# Designing a minibinder for a Nocardia tautomerase

The target was a tautomerase enzyme from Nocardia otitidiscaviarum.

Target sequence: MGHPGSQYYNPDLRPDEIDTLLRTNYLLVQASRAALGLISSEIVGMAVEPRPGAIVIHVAATRETPALAEDLDDIVSDLHASLSGGPEQNSVIITRVHRGWPDATWHSGSYAPFYIAKPDDD

Starting binder sequence: SESGLEALERLFADAADFNIDEFREVQRDPPILQLSEEDLEKAVKIFKEAVKEFGGDAKKVLDELYEELGPELYENLVALIIRVYARARLSQ

Modelled complex:
């Protein structure tokens, strides 16, 4: 069960690369819609990283608090609900908290960032 | 929620101010969306015009993009917009 939109990708890509990019784009949009309304002040970055059978939501946070854990649970629940009935409905959602601000490595790896805080927002 | 839409409004406003070179660069590295030059120019123009007209209402911007571009291109363009925004924020 694939993701739509493959005709818009670079024809030089291998089919497995196209599948990965389509999956990433789909998950990026879904994660953004689920998370952007629930982002608390201690969250300074968020990114999605698709893995086989799993979706890792990376969170850059200035503090790790019980309130952060509750906010992440809410984001995961909303994302799970939005994925229901679609191609990712059975994927496991995992959060991974990174202490501090996102750095340049967030755009050079398998991460797809969707939220970066401004330094003076709090 | 309304706070989620407010975050999207800010994201769209920031991304709409970038010139087309920013969008072109992002879709090539990593190769996420590979529109022809003509299609990219059209899609970005539609996005910028939607933000100019409906900038205070992210839902209306999204509805306009969906109507003008269709469901398949819409999703990939929204993903491109998010990546341009994030790339710019990480570079600052």
């Amino acid at each position: 069960m694939g993701h739509p939109g493959s005709q818009y990708y670079n024809p030089d890509l291998r089919p497995d690369e196209i599948d990965t990019l389509l999956r990433t784009n789909y998950l990026l949009v879904q994660a953004s819609r689920a998370a952007l309304g629930l982002i608390s002040s201690e969250i300074v970055g968020m990114a999605v990283e698709p893995r086989p059978g799993a979706i890792v939501i990376h969170v850059a946070a200035t503090r790790e608090t019980p309130a952060l854990a509750e906010d992440l649970d809410d984001i995961v629940s909303d994302l799970h609900a939005s994925l229901s009935g679609g191609p990712e409905q059975n994927s496991v959602i995992i959060t991974r908290v990174h202490r501090g601000w996102p750095d340049a490595t967030w755009h050079s790896g398998s991460y797809a960032p969707f939220y970066i805080a401004k330094p003076d927002d709090d | 929620s309304e706070s989620g839409l407010e975050a999207l409004e800010r994201l769209f406003a920031d991304a709409a101010d970038f010139n087309i070179d920013e969008f072109r660069e992002v879709q090539r590295d990593p190769p996420i969306l590979q529109l022809s030059e003509e299609d990219l120019e059209k899609a970005v123009k539609i996005f910028k015009e939607a933000v100019k007209e409906f900038g205070g209402d992210a839902k209306k911007v999204l509805d306009e993009l969906y109507e003008e571009l269709g469901p398949e291109l819409y999703e990939n363009l929204v993903a491109l917009i998010i990546r341009v925004y994030a790339r710019a924020r990480l570079s600052q």

All structures and outcomes here were computed rather than measured, with each effect based on how a structure prediction model scored the interface.

## Round 1

The binder first received Pro31Gly/Ile32Lys/Arg87Tyr. In its loop, Pro31 had rested on target Leu13, and the Ile32 backbone had hydrogen-bonded to target Tyr9. Arg87, in helix 5, had no lasting contact.

Predicted affinity rose, and this became the working design. The new loop residues only grazed target Tyr9 and Leu21, while Tyr87 settled against target His107. Either that aromatic contact or a more flexible loop may have helped.

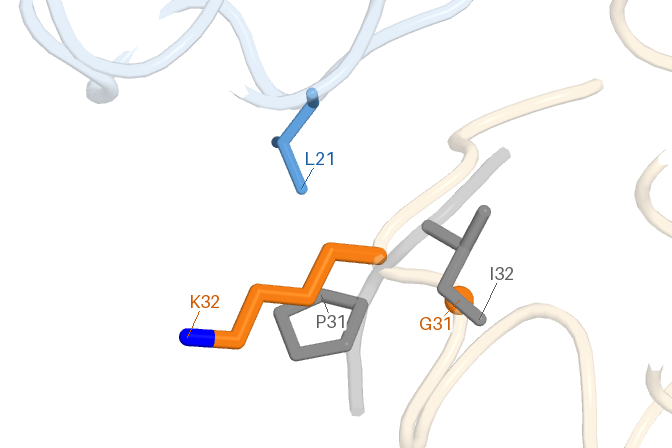
Pro31Gly/Ile32Lys near target Leu21, with the old binder overlaid on the new pose, old side chains in gray, new ones in orange and target residues in blue. Dashes in these pictures mark polar contacts in a single prediction; a bond that most other predictions lack is treated as absent in the text.

## Round 2

Ala7Ser/Gln34Gly/Glu75Asp altered helix 1, the loop and helix 5. Ala7 had touched target Leu36, and Glu75 target Tyr26. Gln34 had formed a backbone hydrogen bond with target Tyr8 and lain against Tyr9 and Asn10.

Predicted binding was much weaker, and the changes were dropped. The binder shifted, leaving all three new residues with only glancing contacts. Glycine may have loosened the backbone pairing, though its effect was not isolated.

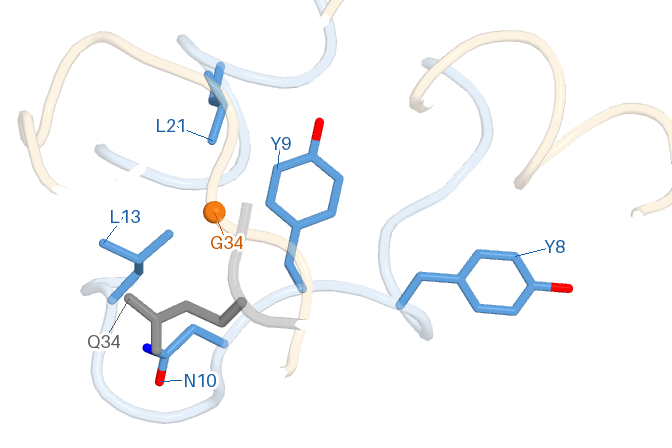
Gln34Gly beside target Tyr8, Tyr9 and Asn10.

## Round 3

Leu8Tyr/Leu62Asn/Leu73Arg replaced three binder leucines. Leu8 had leaned on target Arg33 and Leu36, Leu62 in helix 4 had brushed that same arginine, and Leu73 had met target Tyr8.

The set was computed to be highly unfavorable and was discarded. The new tyrosine kept only Leu36, Asn62 had no stable partner, and Arg73 stayed against target Tyr8. Binder Asn76 also lost target Tyr9. Polar replacements for leucine may have disturbed the helices' hydrophobic packing.

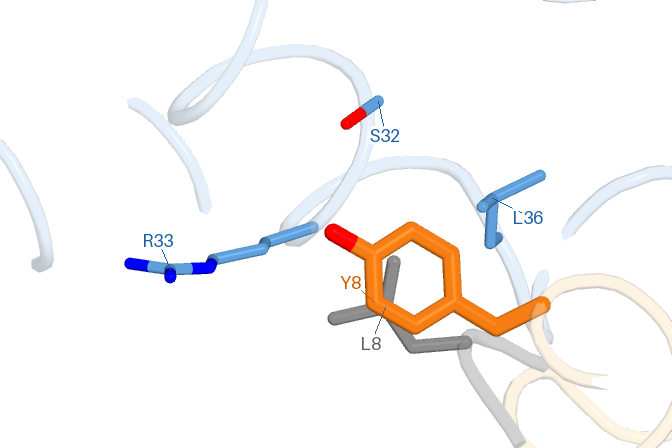
Leu8Tyr with target Ser32, Arg33 and Leu36.

## Round 4

Glu72Tyr/Glu75Trp/Tyr87Glu lay entirely in helix 5. Glu72 had touched target Pro4 and hydrogen-bonded to Gln7, while Glu75 and Tyr87 had met target Tyr26 and His107, respectively.

Predicted affinity fell sharply, so the working design stood. Tyr72 and Trp75 both reached more of the target, but the Gln7 bond disappeared and Glu87 let go of His107. Those losses, or the added bulk, may have outweighed the wider coverage.

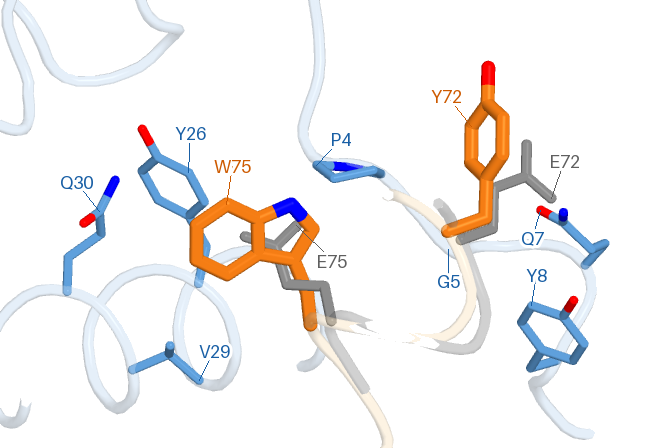
Glu72Tyr/Glu75Trp among target Pro4, Gln7, Tyr26, Val29 and Gln30.

## Round 5

Next came Ala7Gly/Asn76Phe/Ala86Val. Binder Ala7 had contacted target Leu36, Asn76 had hydrogen-bonded to target Tyr9 and Asn25, and Ala86 had sat on target Pro113.

The changes were predicted to stabilize the complex and were kept. Phe76 nestled against target Tyr8 and Tyr9, and Val86 spanned target Pro113 and Phe114. The binder also moved, bringing its Leu8 onto target Ser32, Ala35 and Ile39. Hydrophobic packing plausibly more than repaid the lost hydrogen bonds.

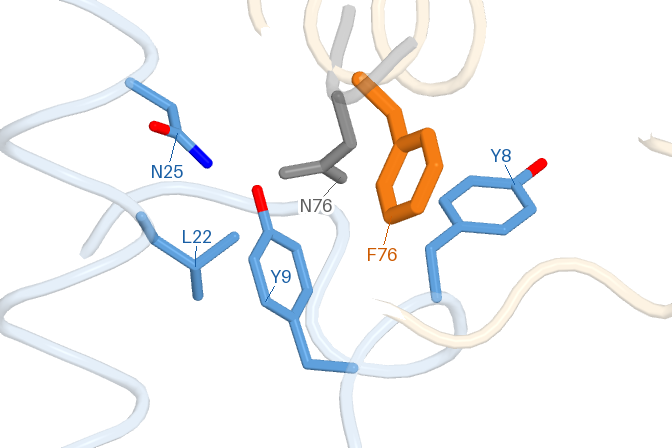
Asn76Phe near target Tyr8, Tyr9, Leu22 and Asn25.

## Round 6

Glu9Gln/Val86Ala removed a charge and restored an alanine. In helix 1, Glu9 had touched target Leu36 and hydrogen-bonded to the Gly37 backbone. Val86 had covered target Pro113 and Phe114.

The variant was inferior by the score and was set aside. Gln9 made no lasting contact, and Ala86 fell short of Phe114. Either loss could account for the decline.

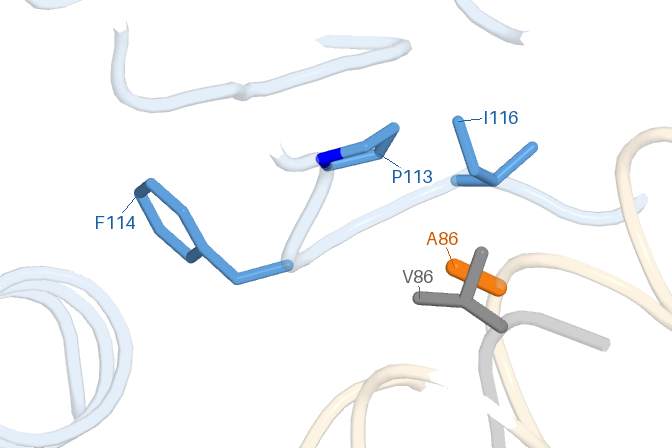
Val86Ala facing target Pro113, Phe114 and Ile116.

## Round 7

Before Gly31Leu/Glu75Pro, the binder's Gly31 backbone had hydrogen-bonded to target Asn10, and Glu75 had rested on target Tyr26.

Predicted binding was far weaker, and neither change survived. Leu31 merely skimmed target Tyr9 and Leu21, as Pro75 did target Asn25 and Val29. Proline cannot donate a backbone hydrogen bond and may have distorted helix 5, while leucine may have restricted the loop.

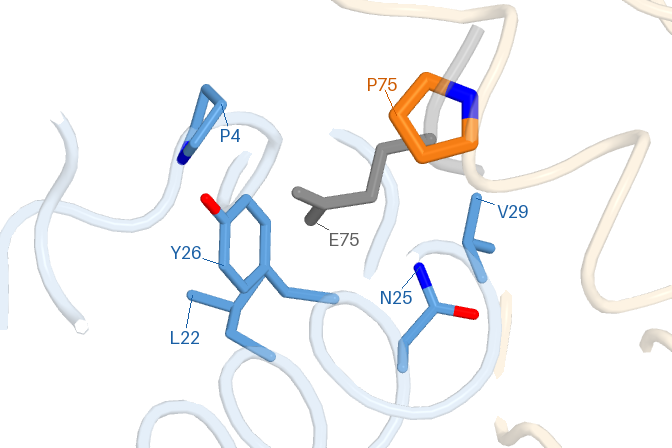
Glu75Pro opposite target Asn25, Tyr26 and Val29.

## Round 8

Gln34Ile/Ile82Asn/Gln92Tyr followed. Binder Gln34 had paired backbones with target Tyr8 and touched Tyr9 and Asn10. Ile82 had fitted against target Leu28 and Phe114, and the terminal Gln92 had no regular partner.

The trio was predicted to destabilize the complex greatly and was rejected. Ile34 preserved the backbone bond but lost Tyr9, and Tyr92 stayed free. Asn82 kept both neighbors and hydrogen-bonded to the Phe114 backbone, yet burying a polar amide in that hydrophobic patch was probably costly.

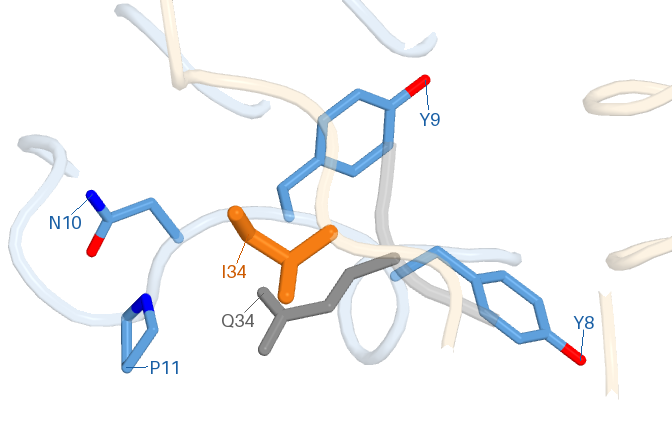
Gln34Ile along target Tyr8, Tyr9, Asn10 and Pro11.

## Round 9

Tyr74Arg/Phe76Leu replaced two aromatic residues in helix 5. Tyr74 had lain on target Val29, and Phe76 on target Tyr8 and Tyr9.

Predicted affinity fell, so both rings stayed. Leu76 still met both tyrosines and added target Gly5, but Arg74 found no partner, and binder Glu9 lost target Leu36 and Gly37. Reduced packing on Val29 or a poorer fit to the tyrosines could explain this.

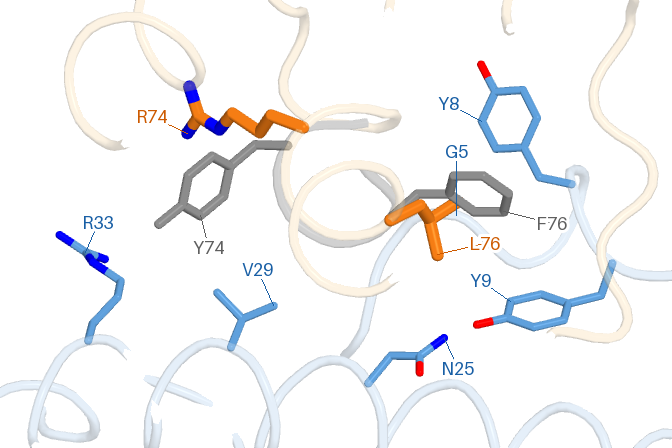
Tyr74Arg/Phe76Leu with target Tyr8, Tyr9, Val29 and Arg33.

## Round 10

Glu9Phe/Glu75Thr exchanged two binder glutamates. The first had engaged target Leu36 and Gly37, and the second target Tyr26.

The pair was computed to be unfavorable and was not kept. Thr75 retained Tyr26 and added target Pro4, but Phe9 made no steady contact, and binder Leu8 lost target Ser32, Ala35 and Leu36. A less firmly seated helix 1 seemed the likeliest cause.

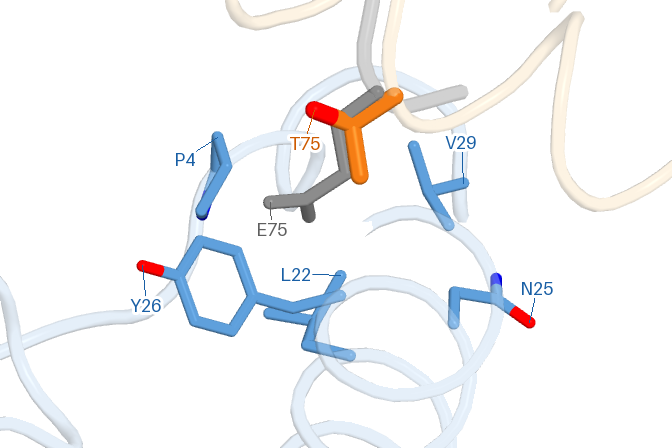
Glu75Thr near target Pro4, Tyr26 and Val29.

## Round 11

Gln34Ser/Ile82Gln/Leu90Arg changed the loop and helix 5. Gln34 had run along target Tyr8 to Asn10, Ile82 had met target Leu28 and Phe114, and Leu90 target His107 and Ile116.

This variant was far inferior by the score and was dropped. Ser34 kept the backbone pairing and hydrogen-bonded to target Tyr9. Gln82 bonded to target Ser32 but lost Leu28, and Arg90 lost Ile116. The new hydrogen bonds apparently could not replace hydrophobic packing.

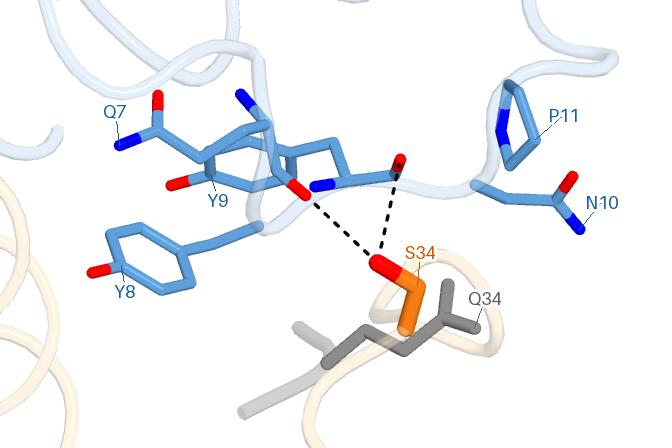
Gln34Ser alongside target Tyr8, Tyr9 and Asn10.

## Round 12

The next set was Lys32Phe/Val78Ile/Ile82Ala. Binder Lys32 had by then paired backbones with target Asn10 and touched Leu13 and Leu21. Val78 had contacted target Val29, and Ile82 target Leu28 and Phe114.

Predicted affinity fell steeply, leaving the working design in place. The model could not position the binder reliably, so contacts offered no explanation. One guess is that alanine was too small to fill the space at position 82.

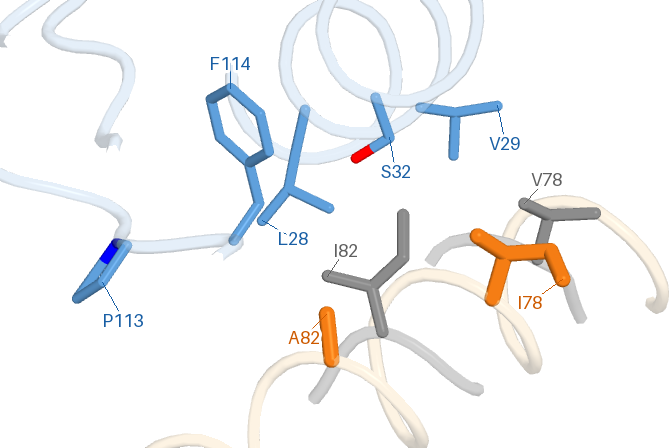
Val78Ile/Ile82Ala with target Leu28, Val29 and Phe114.

## Round 13

Lys32Trp/Gln92Tyr introduced two aromatic residues. Binder Lys32 had engaged target Asn10, Leu13 and Leu21, whereas Gln92 had no persistent contact.

Predicted binding was about the same, and the pair was not adopted. Trp32 lay against target Tyr9, Leu21 and Asn25, and Tyr92 remained unengaged. The new packing may have offset the loss of the loop's backbone bonds to target Tyr8 and Asn10.

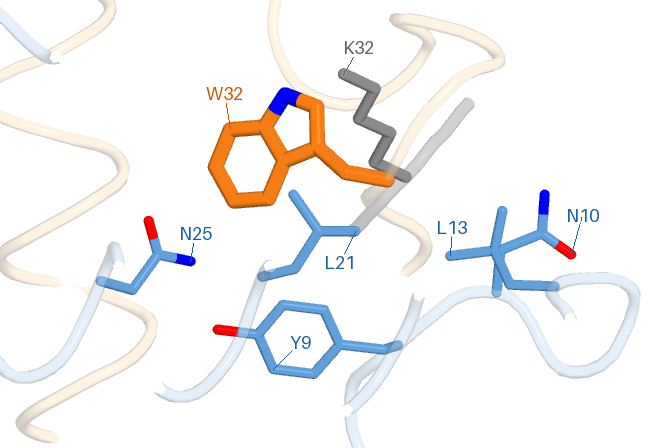
Lys32Trp among target Tyr9, Asn10, Leu21 and Asn25.

## Round 14

Ala79Glu/Gln92Glu added two negative charges. Ala79, in helix 5, had sat against target Asn25, while Gln92 had no fixed partner.

The changes were computed to be strongly unfavorable and were discarded. Glu79 hydrogen-bonded to target Tyr9 and touched Asn25 and Leu28, but binder Arg83 lost its bond to Asn25. With Glu92 still free, the likelier problem was a larger, charged group crowded into the interface at position 79.

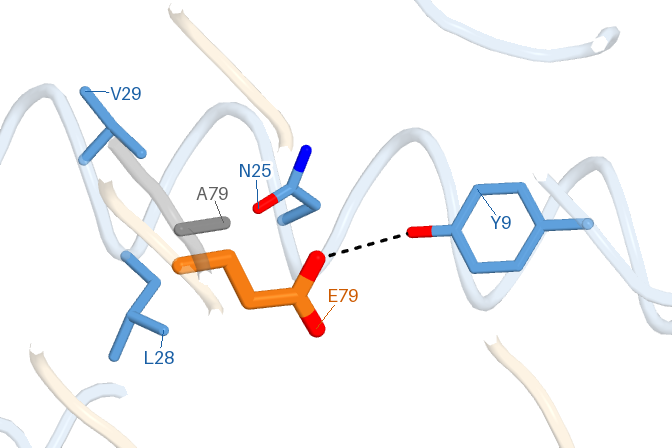
Ala79Glu facing target Tyr9, Asn25 and Leu28.

## Round 15

Leu33Met/Glu75Tyr involved the loop and helix 5. Leu33 had leaned on target Tyr9, and Glu75 on target Tyr26.

Predicted binding was stronger, and both changes entered the working design. Met33 stayed on Tyr9, while Tyr75 spread across target Pro4, Tyr26, Val29 and Gln30, hydrogen-bonding to the last. A ring with a polar tip plausibly suited this mixed surface, although methionine may also have contributed.

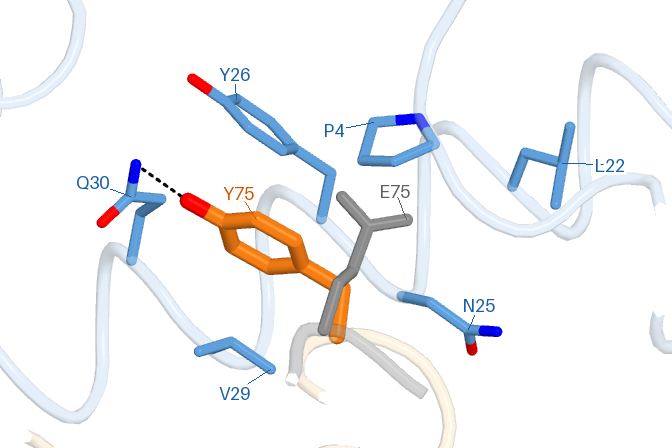
Glu75Tyr with target Pro4, Tyr26, Val29 and Gln30.

## Round 16

Leu5Gln/Tyr74Asp made two binder positions more polar. Leu5, in helix 1, had grazed target Ile39 and Ser40, and Tyr74 had covered target Val29.

The pair was predicted to destabilize the complex severely and was rejected. Gln5 gained a backbone bond with target Ile39, and Asp74 a salt bridge with target Arg33. As in round 9, however, position 74 left Val29, suggesting that the tyrosine's packing mattered more.

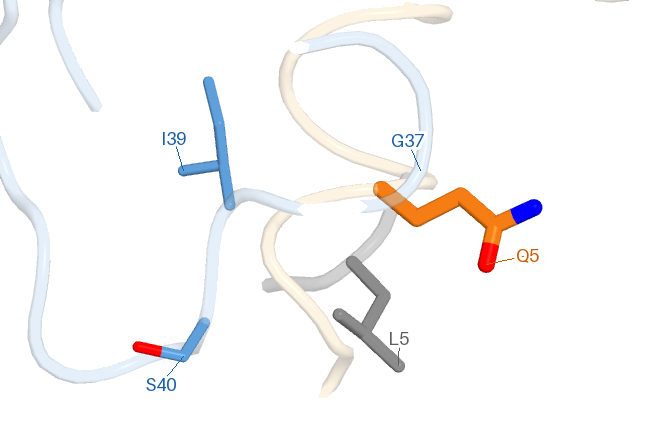
Leu5Gln beside target Gly37, Ile39 and Ser40.

## Round 17

Leu8Met/Tyr75Glu/Ile82Phe came next. Binder Leu8 had nestled among target Ser32, Ala35, Leu36, Ile39 and Tyr115. Tyr75 had covered target Pro4, Tyr26, Val29 and Gln30, and Ile82 target Leu28 and Phe114.

Predicted affinity fell, and the working design was retained. Met8 traded target Ala35 for Phe114, Glu75 lost Pro4 and Gln30, and Phe82 added target Ser32. Reduced coverage at position 75 or crowding at 82 could have been responsible.

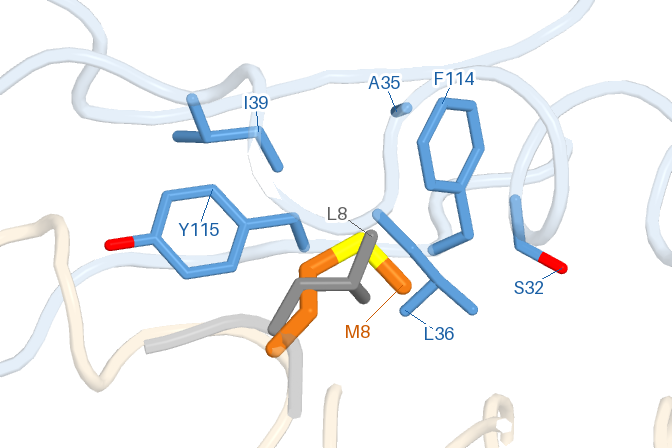
Leu8Met among target Ser32, Leu36, Ile39, Phe114 and Tyr115.

## Round 18

Gln34Arg/Tyr66Glu altered the loop and helix 4. Gln34 had held its backbone bond with target Tyr8, and Tyr66 had no consistent target contact.

The variant was roughly level by the score and was not carried forward. Arg34 preserved the bond and lay along target Tyr9, Asn10 and Pro11, while Glu66 stayed off the target. An interaction made through the backbone presumably left some freedom in the side chain.

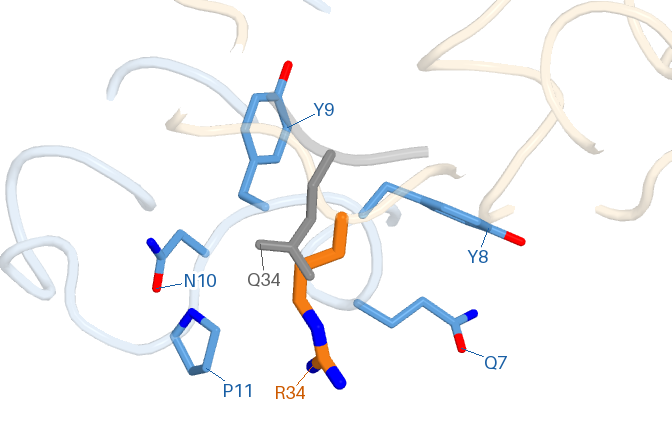
Gln34Arg next to target Tyr8, Tyr9, Asn10 and Pro11.

## Round 19

Leu8Met/Tyr75Glu/Ile82Leu revisited three binder sites: Leu8 in the patch around target Leu36, Tyr75 over target Tyr26 and its neighbors, and Ile82 on target Leu28 and Phe114.

Predicted affinity was essentially unchanged, so the working design stood. Met8 again reached target Phe114, Glu75 kept only Tyr26, and Leu82 added target Ser32. Only position 82 differed from round 17, so leucine was favored over phenylalanine in this setting. Both touched the same residues, which hinted that size or shape made the difference.

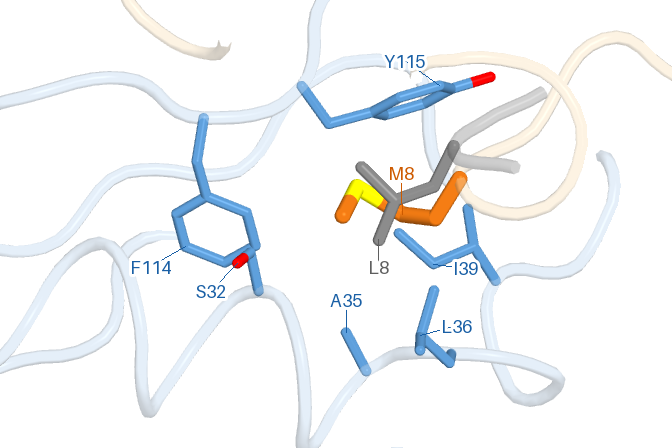
Leu8Met with target Ser32, Ala35, Leu36, Ile39, Phe114 and Tyr115.

## The best design

The best design emerged in round 15, with predicted binding far stronger than at the start and a confidently modelled interface. It carried Ala7Gly/Pro31Gly/Ile32Lys/Leu33Met/Glu75Tyr/Asn76Phe/Ala86Val/Arg87Tyr.

Final binder sequence: SESGLEGLERLFADAADFNIDEFREVQRDPGKMQLSEEDLEKAVKIFKEAVKEFGGDAKKVLDELYEELGPELYYFLVALIIRVYVYARLSQ

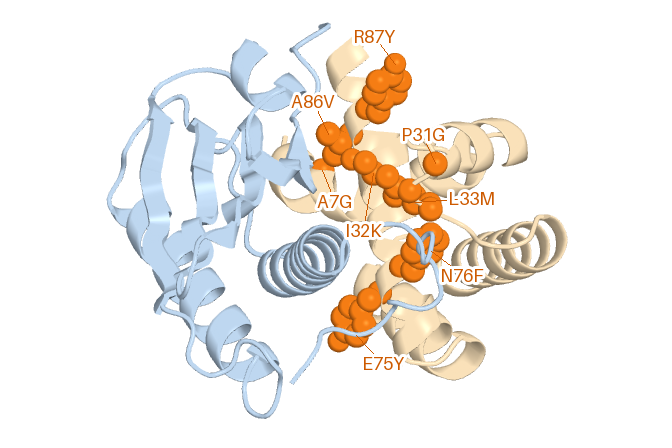
The whole final complex, with the target in pale blue, the binder in pale orange and side chains that differ from the start as orange spheres.

## What this target wants from a binder

The predictions favored a largely hydrophobic face on binder helix 5, although grouped changes made most single-position preferences tentative. That face placed Phe76 on target Tyr8 and Tyr9, Tyr74 and Val78 on target Val29, Val86 on target Pro113 and Phe114, and Leu90 on target His107 and Ile116. Position 82 did best with isoleucine or leucine against target Leu28 and Phe114, and position 79 with a small alanine against target Asn25. Tyrosine suited position 75, though glutamate matched it in one combination.

On either side, the predictions favored binder Leu8 and Glu9 around target Leu36, and a loop at positions 31 to 34 that paired its backbone with target Tyr8 and Asn10. That loop tolerated some side-chain variety, including Trp32 and Arg34.

They disfavored variants with polar, tiny or aromatic residues at binder position 82, a charge at 74 or 79, proline at 75 or glycine at 34. Extra hydrogen bonds or a salt bridge did not rescue predicted binding when hydrophobic side chains were given up to make them.